Side-chain requirements of a nanobody interface with a TIGR02301 family protein

The site addressed here, on a TIGR02301 family protein from Hyphomonas sp., posed a problem of mixed chemistry. Its largely helical surface combined nonpolar side chains with hydroxyl, acidic and basic groups, so a binder had to cover the former without stripping water from the latter and leaving them unpaired. Nanobody variants were compared stepwise with the parent sequence, meaning the best design at that point. All structures were computer models, and effects on binding were predicted from them rather than measured.

Target sequence: MYKARFHGLLLSALLMAGASAAQGTLPLRGPDYFRDASELASTLGSAHAIRVRCNGREDQYWRQYMADMLSYEAPNRGALRTSLVDQFNDAYQDVSRQYLSCDNNAVEAEARYARQGQEISERMAMHYFPKRPD

Starting nanobody: QVQLQESGGGLVQPGGSLRLSCAASGFTFKTANMSWVRQAPGEGREWVSYIIGNPDATYYADSVKGRFTIARDNVKNTLYLLMDSLKSDDTAVYYCAKLAKVGPPRFRYYWGQGTQVTVSS

Residues were numbered sequentially along each chain, without an antibody numbering scheme. In the starting model, binder residues Asn33, Tyr50, Ile52 and Leu99 gathered around target Phe34, while binder Trp47 and Tyr109 lay against target Pro31. The binder's CDR3 loop also reached target Glu39, Ser42 and Asp94.

The first step, P105K in CDR3, ranked worse than the starting sequence. The proline had rested against target Ser42 and Thr43, whereas the lysine variant could not be placed reliably. A long, charged side chain may have been difficult to accommodate beside these small hydroxyl residues.

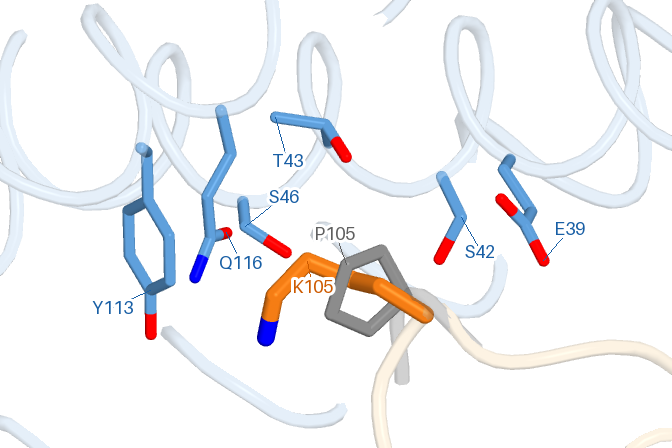
P105K near target Ser42 and Thr43, with the old side chain in gray, the new one in orange and target residues in blue. In every panel, a dashed line is a polar contact in that particular model; the text counts only contacts that most of the models share.

P105S, at the same position, ranked better and entered the parent sequence. Serine kept the contact with target Ser42 and added a hydrogen bond to it. Its hydroxyl plausibly suited this polar patch by offering a compact bonding partner, which the proline ring could not supply.

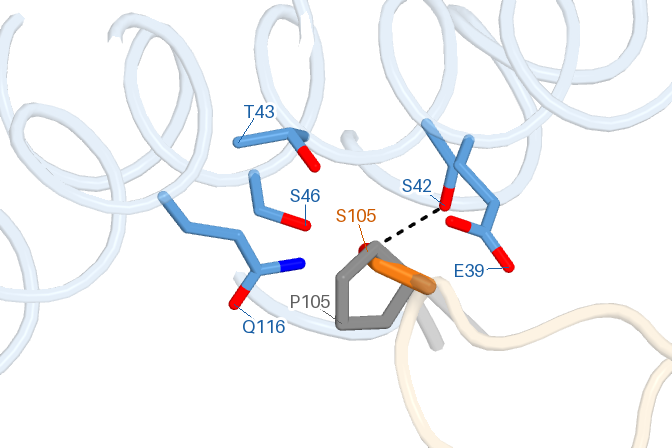
P105S with target Glu39, Ser42, Thr43, Ser46 and Gln116.

The CDR3 substitution Y109T was predicted to diminish binding greatly. Tyrosine had lain against target Pro31 and hydrogen-bonded to its backbone, and with threonine no dependable arrangement emerged. Although threonine also carries a hydroxyl, it was probably too short to replace either interaction.

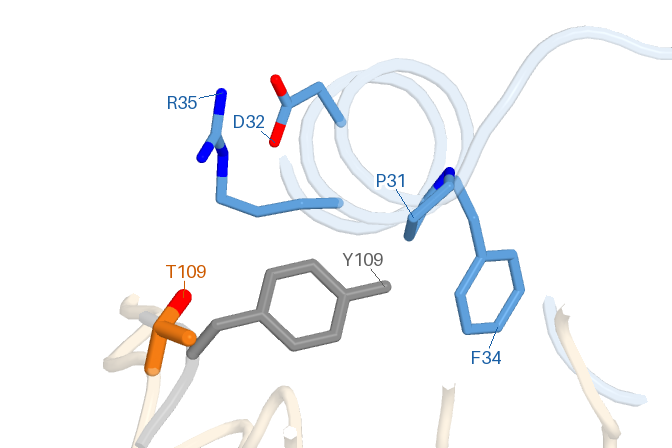
Y109T overlaid on the parent pose, beside target Pro31, Asp32, Phe34 and Arg35.

In CDR2, Y59K ranked far worse. The tyrosine had only grazed target Leu80, yet the lysine variant had no well-defined position on the target. So slight a contact did not explain the size of the loss.

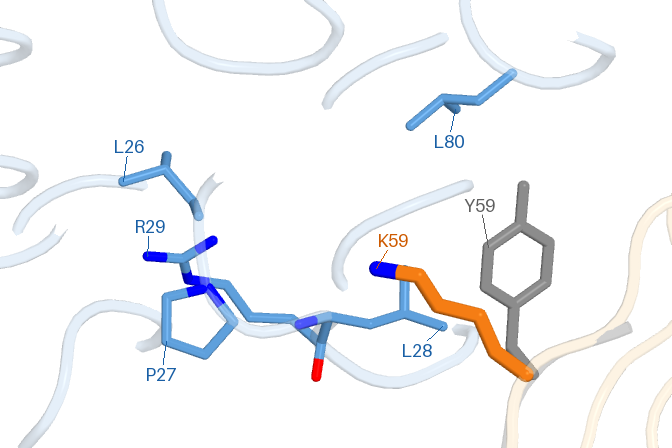
Y59K overlaid on the parent pose, near target Pro27, Arg29 and Leu80.

Y109F was favored by the calculation and was carried forward with Ser105. Phenylalanine gave up the hydrogen bond to the target Pro31 backbone but packed against Pro31, Asp32 and Arg35, and binder Phe107 also gained contact with target Arg35. Together with the threonine result, this suggested that the aromatic ring mattered at position 109 and the hydroxyl was dispensable.

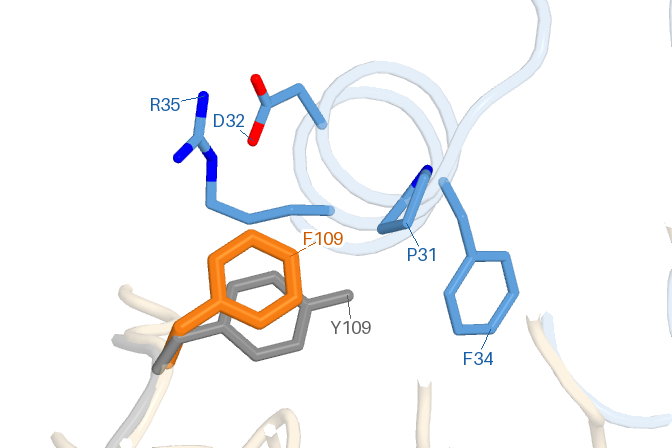
Y109F with target Pro31, Asp32, Phe34 and Arg35.

The calculation strongly disfavored R106Y in CDR3. Arginine had made only marginal contact with target Glu39, and the tyrosine variant yielded no trustworthy complex. A rigid aromatic ring may have fitted this polar surrounding poorly, although the contacts did not establish a cause.

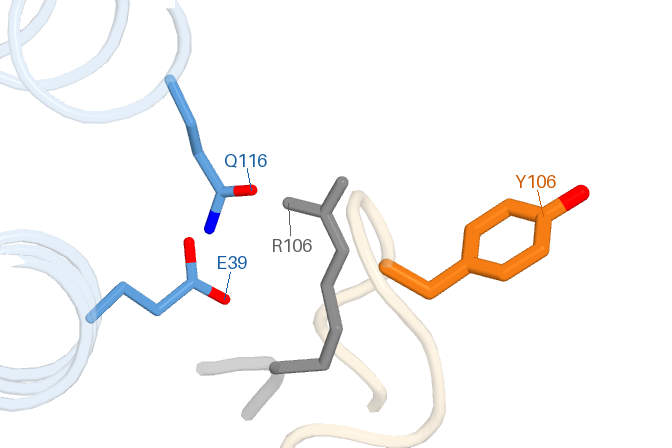
R106Y overlaid on the parent pose, near target Glu39 and Gln116.

Y50D, in CDR2, ranked far worse than the parent sequence. There, Tyr50 had covered target Arg29, Gly30 and Pro31 and formed a hydrogen bond to the Arg29 backbone. The aspartate variant could not be positioned with confidence. A short carboxylate can neither spread over a backbone as a ring does nor donate a hydrogen bond, which probably accounted for the loss.

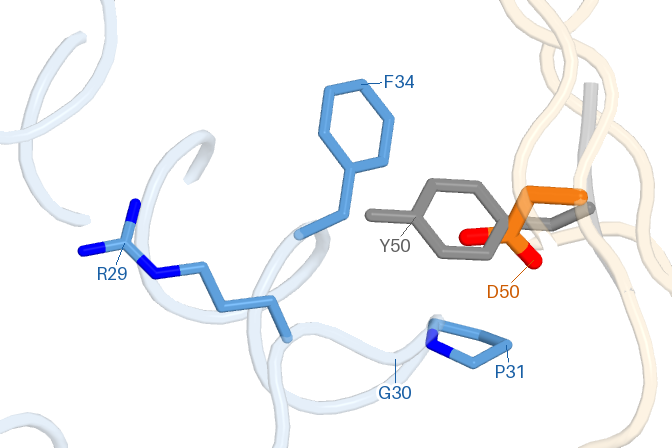
Y50D overlaid on the parent pose, beside target Arg29, Gly30, Pro31 and Phe34.

The next step, Y59R, was predicted to diminish binding. A faint contact with target Leu80 gave way to an equally faint one with target Arg29. The penalty was smaller than with lysine, but both results were consistent with a positive charge being unwelcome near that arginine, or with a structural role for the tyrosine.

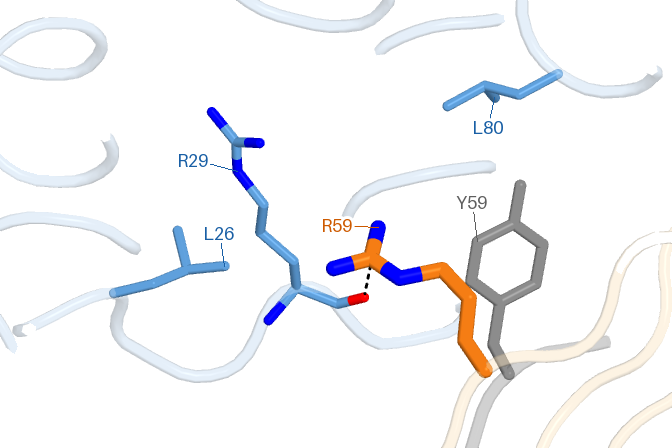
Y59R with target Leu26, Arg29 and Leu80.

A57K, also in CDR2, was heavily disfavored. Alanine had just brushed target Ala79, and no reliable binding geometry was found with lysine. The position may have lacked room for a long side chain, or a partner for its charge.

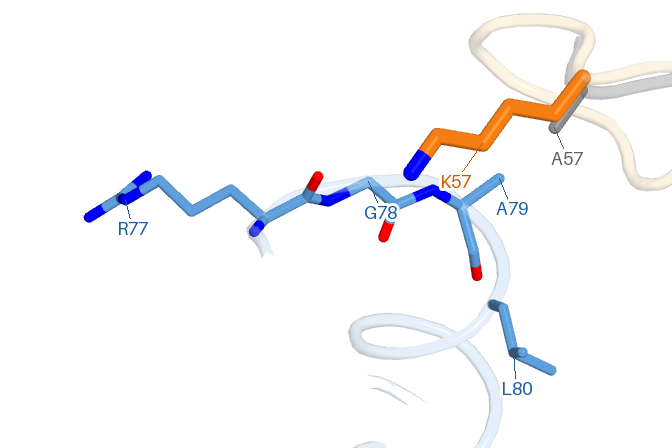
A57K overlaid on the parent pose, near target Arg77, Gly78, Ala79 and Leu80.

The CDR3 substitution F107P ranked far worse. Phenylalanine had contacted target Arg35, Ser38, Glu39 and Gln87 while its backbone hydrogen-bonded to Glu39, but the placement of the proline variant was uncertain. Proline lacks both the aromatic ring and a backbone amide hydrogen, and it constrains the loop, so any of these changes could have contributed.

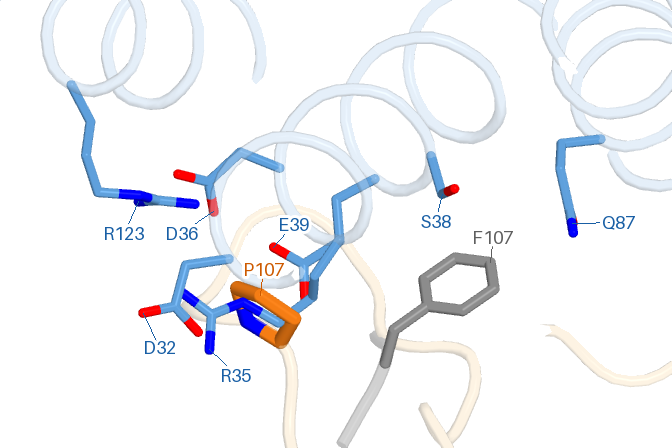
F107P overlaid on the parent pose, among target Arg35, Ser38, Glu39 and Gln87.

P55E in CDR2 left the ranking essentially unchanged and was not retained. Proline had scarcely reached target Ala79, and glutamate found no persistent partner, as might be expected at a solvent-exposed rim. A hydrogen bond in the parent model between binder Ser105 and the target Thr43 backbone was lost without evident cost.

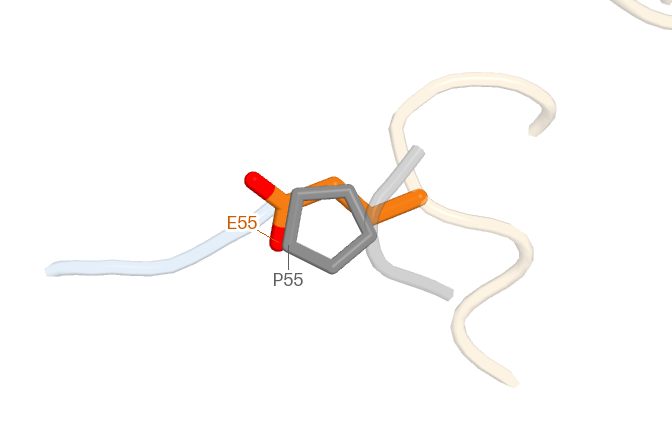
P55E on the binder, with no target residue near enough to be drawn.

The calculation was indifferent to L99M in CDR3, so leucine stayed. Methionine lay against target Phe34 and Arg35 just as leucine had, suggesting that nonpolar side chains of similar size were interchangeable here.

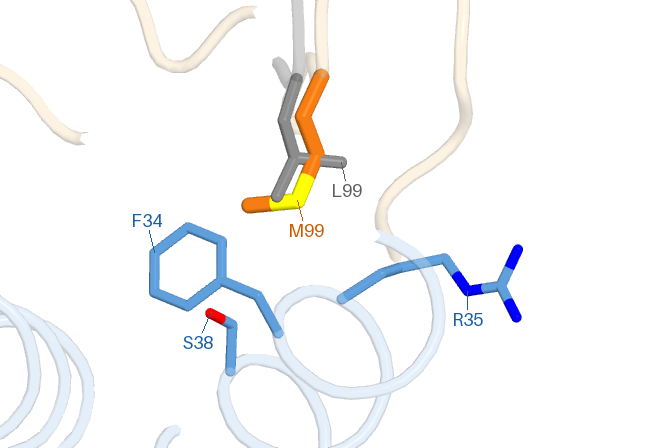
L99M with target Phe34, Arg35 and Ser38.

K101H, in the same loop, was predicted to diminish binding sharply. Lysine had formed a salt bridge with target Asp94 in the starting model, but in the current parent it only skimmed Asp94 and Ser42. The histidine variant gave no convincing complex. Histidine is shorter and mostly neutral, so attraction to the aspartate may have been lost, though such light contacts left the large effect partly unexplained.

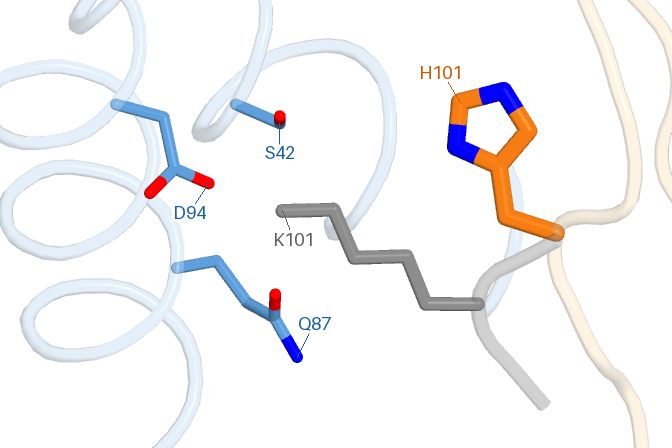
K101H overlaid on the parent pose, near target Ser42, Gln87 and Asp94.

The charge reversal R106D ranked about level with the parent sequence and was not adopted. Where arginine had lightly touched target Glu39, aspartate placed a like charge nearby, and binder Ser105 lost its packing against target Ser42 and its bond to the Thr43 backbone. These contacts did not explain the tolerance. The result did argue that loss of positive charge alone had not caused the R106Y penalty.

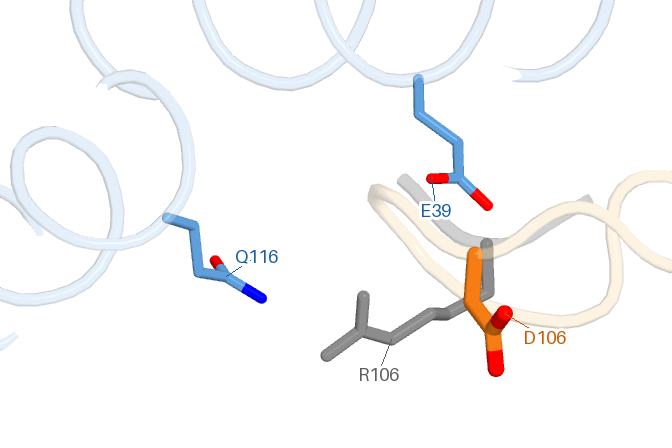
R106D with target Glu39 and Gln116.

L99D was strongly disfavored by the calculation. Leucine had packed against target Phe34 and Arg35, whereas the aspartate variant settled into no reliable orientation. Given that methionine was tolerated, the likely cost was placing a charge against the phenyl ring, for which the neighboring arginine apparently did not compensate.

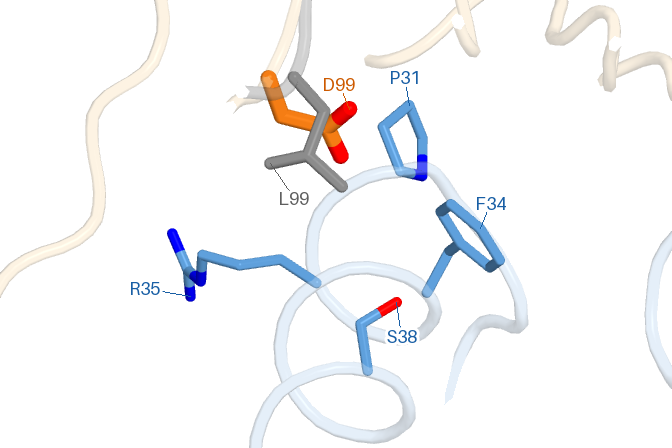
L99D overlaid on the parent pose, beside target Pro31, Phe34, Arg35 and Ser38.

P104T in CDR3 was predicted to boost binding and was kept. Proline had made no lasting contact, and threonine itself only brushed target Ser46 and Tyr113, but its neighbors changed partners. Binder Ser105 gained a hydrogen bond to target Gln116, while binder Arg106 packed against Gln116 and formed a salt bridge with target Glu39. In exchange, Ser105 lost its packing and backbone bond with target Thr43, and binder Phe107 lost contact with target Arg35. The benefit was therefore probably indirect, with removal of the proline letting the loop settle differently.

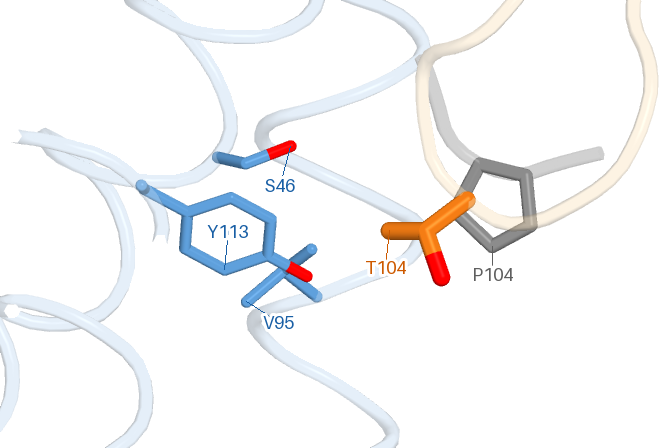
P104T with target Ser46, Val95 and Tyr113.

The best design of the series thus carried P104T/P105S/Y109F. It ranked far better than the starting nanobody, and its interface was predicted with confidence.

Final nanobody: QVQLQESGGGLVQPGGSLRLSCAASGFTFKTANMSWVRQAPGEGREWVSYIIGNPDATYYADSVKGRFTIARDNVKNTLYLLMDSLKSDDTAVYYCAKLAKVGTSRFRFYWGQGTQVTVSS

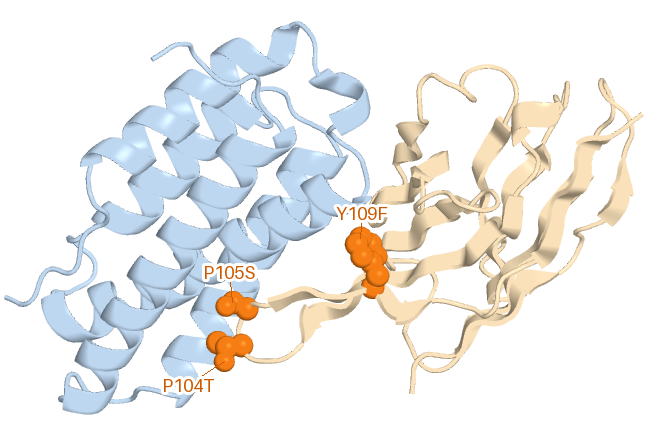
The whole final complex, with the target in pale blue, the binder in pale orange and the side chains of P104T/P105S/Y109F as orange spheres.

Overall, the predictions favored a binder that covered the target from Arg29 to Arg35 with mainly aromatic and aliphatic side chains. Binder Trp47, Tyr50 and Phe109 surrounded target Pro31, and binder Asn33, Tyr50, Ile52 and Leu99 met target Phe34, although positions 33, 47 and 52 were never varied. The preferred residues were tyrosine at 50, leucine or methionine at 99, and an aromatic at 109, best without the hydroxyl. On the polar side, the calculation favored Phe107 with its backbone bond to target Glu39, a small hydroxyl residue at 105 facing target Ser42 and Gln116, and threonine over proline at 104. Binder Arg106 paired with target Glu39 in the final model, though its charge had appeared dispensable earlier. The choices predicted to be worth avoiding were aspartate at 50 or 99, threonine at 109, proline at 107, tyrosine at 106, histidine in place of Lys101, lysine at 57 or 105, and either lysine or arginine at 59.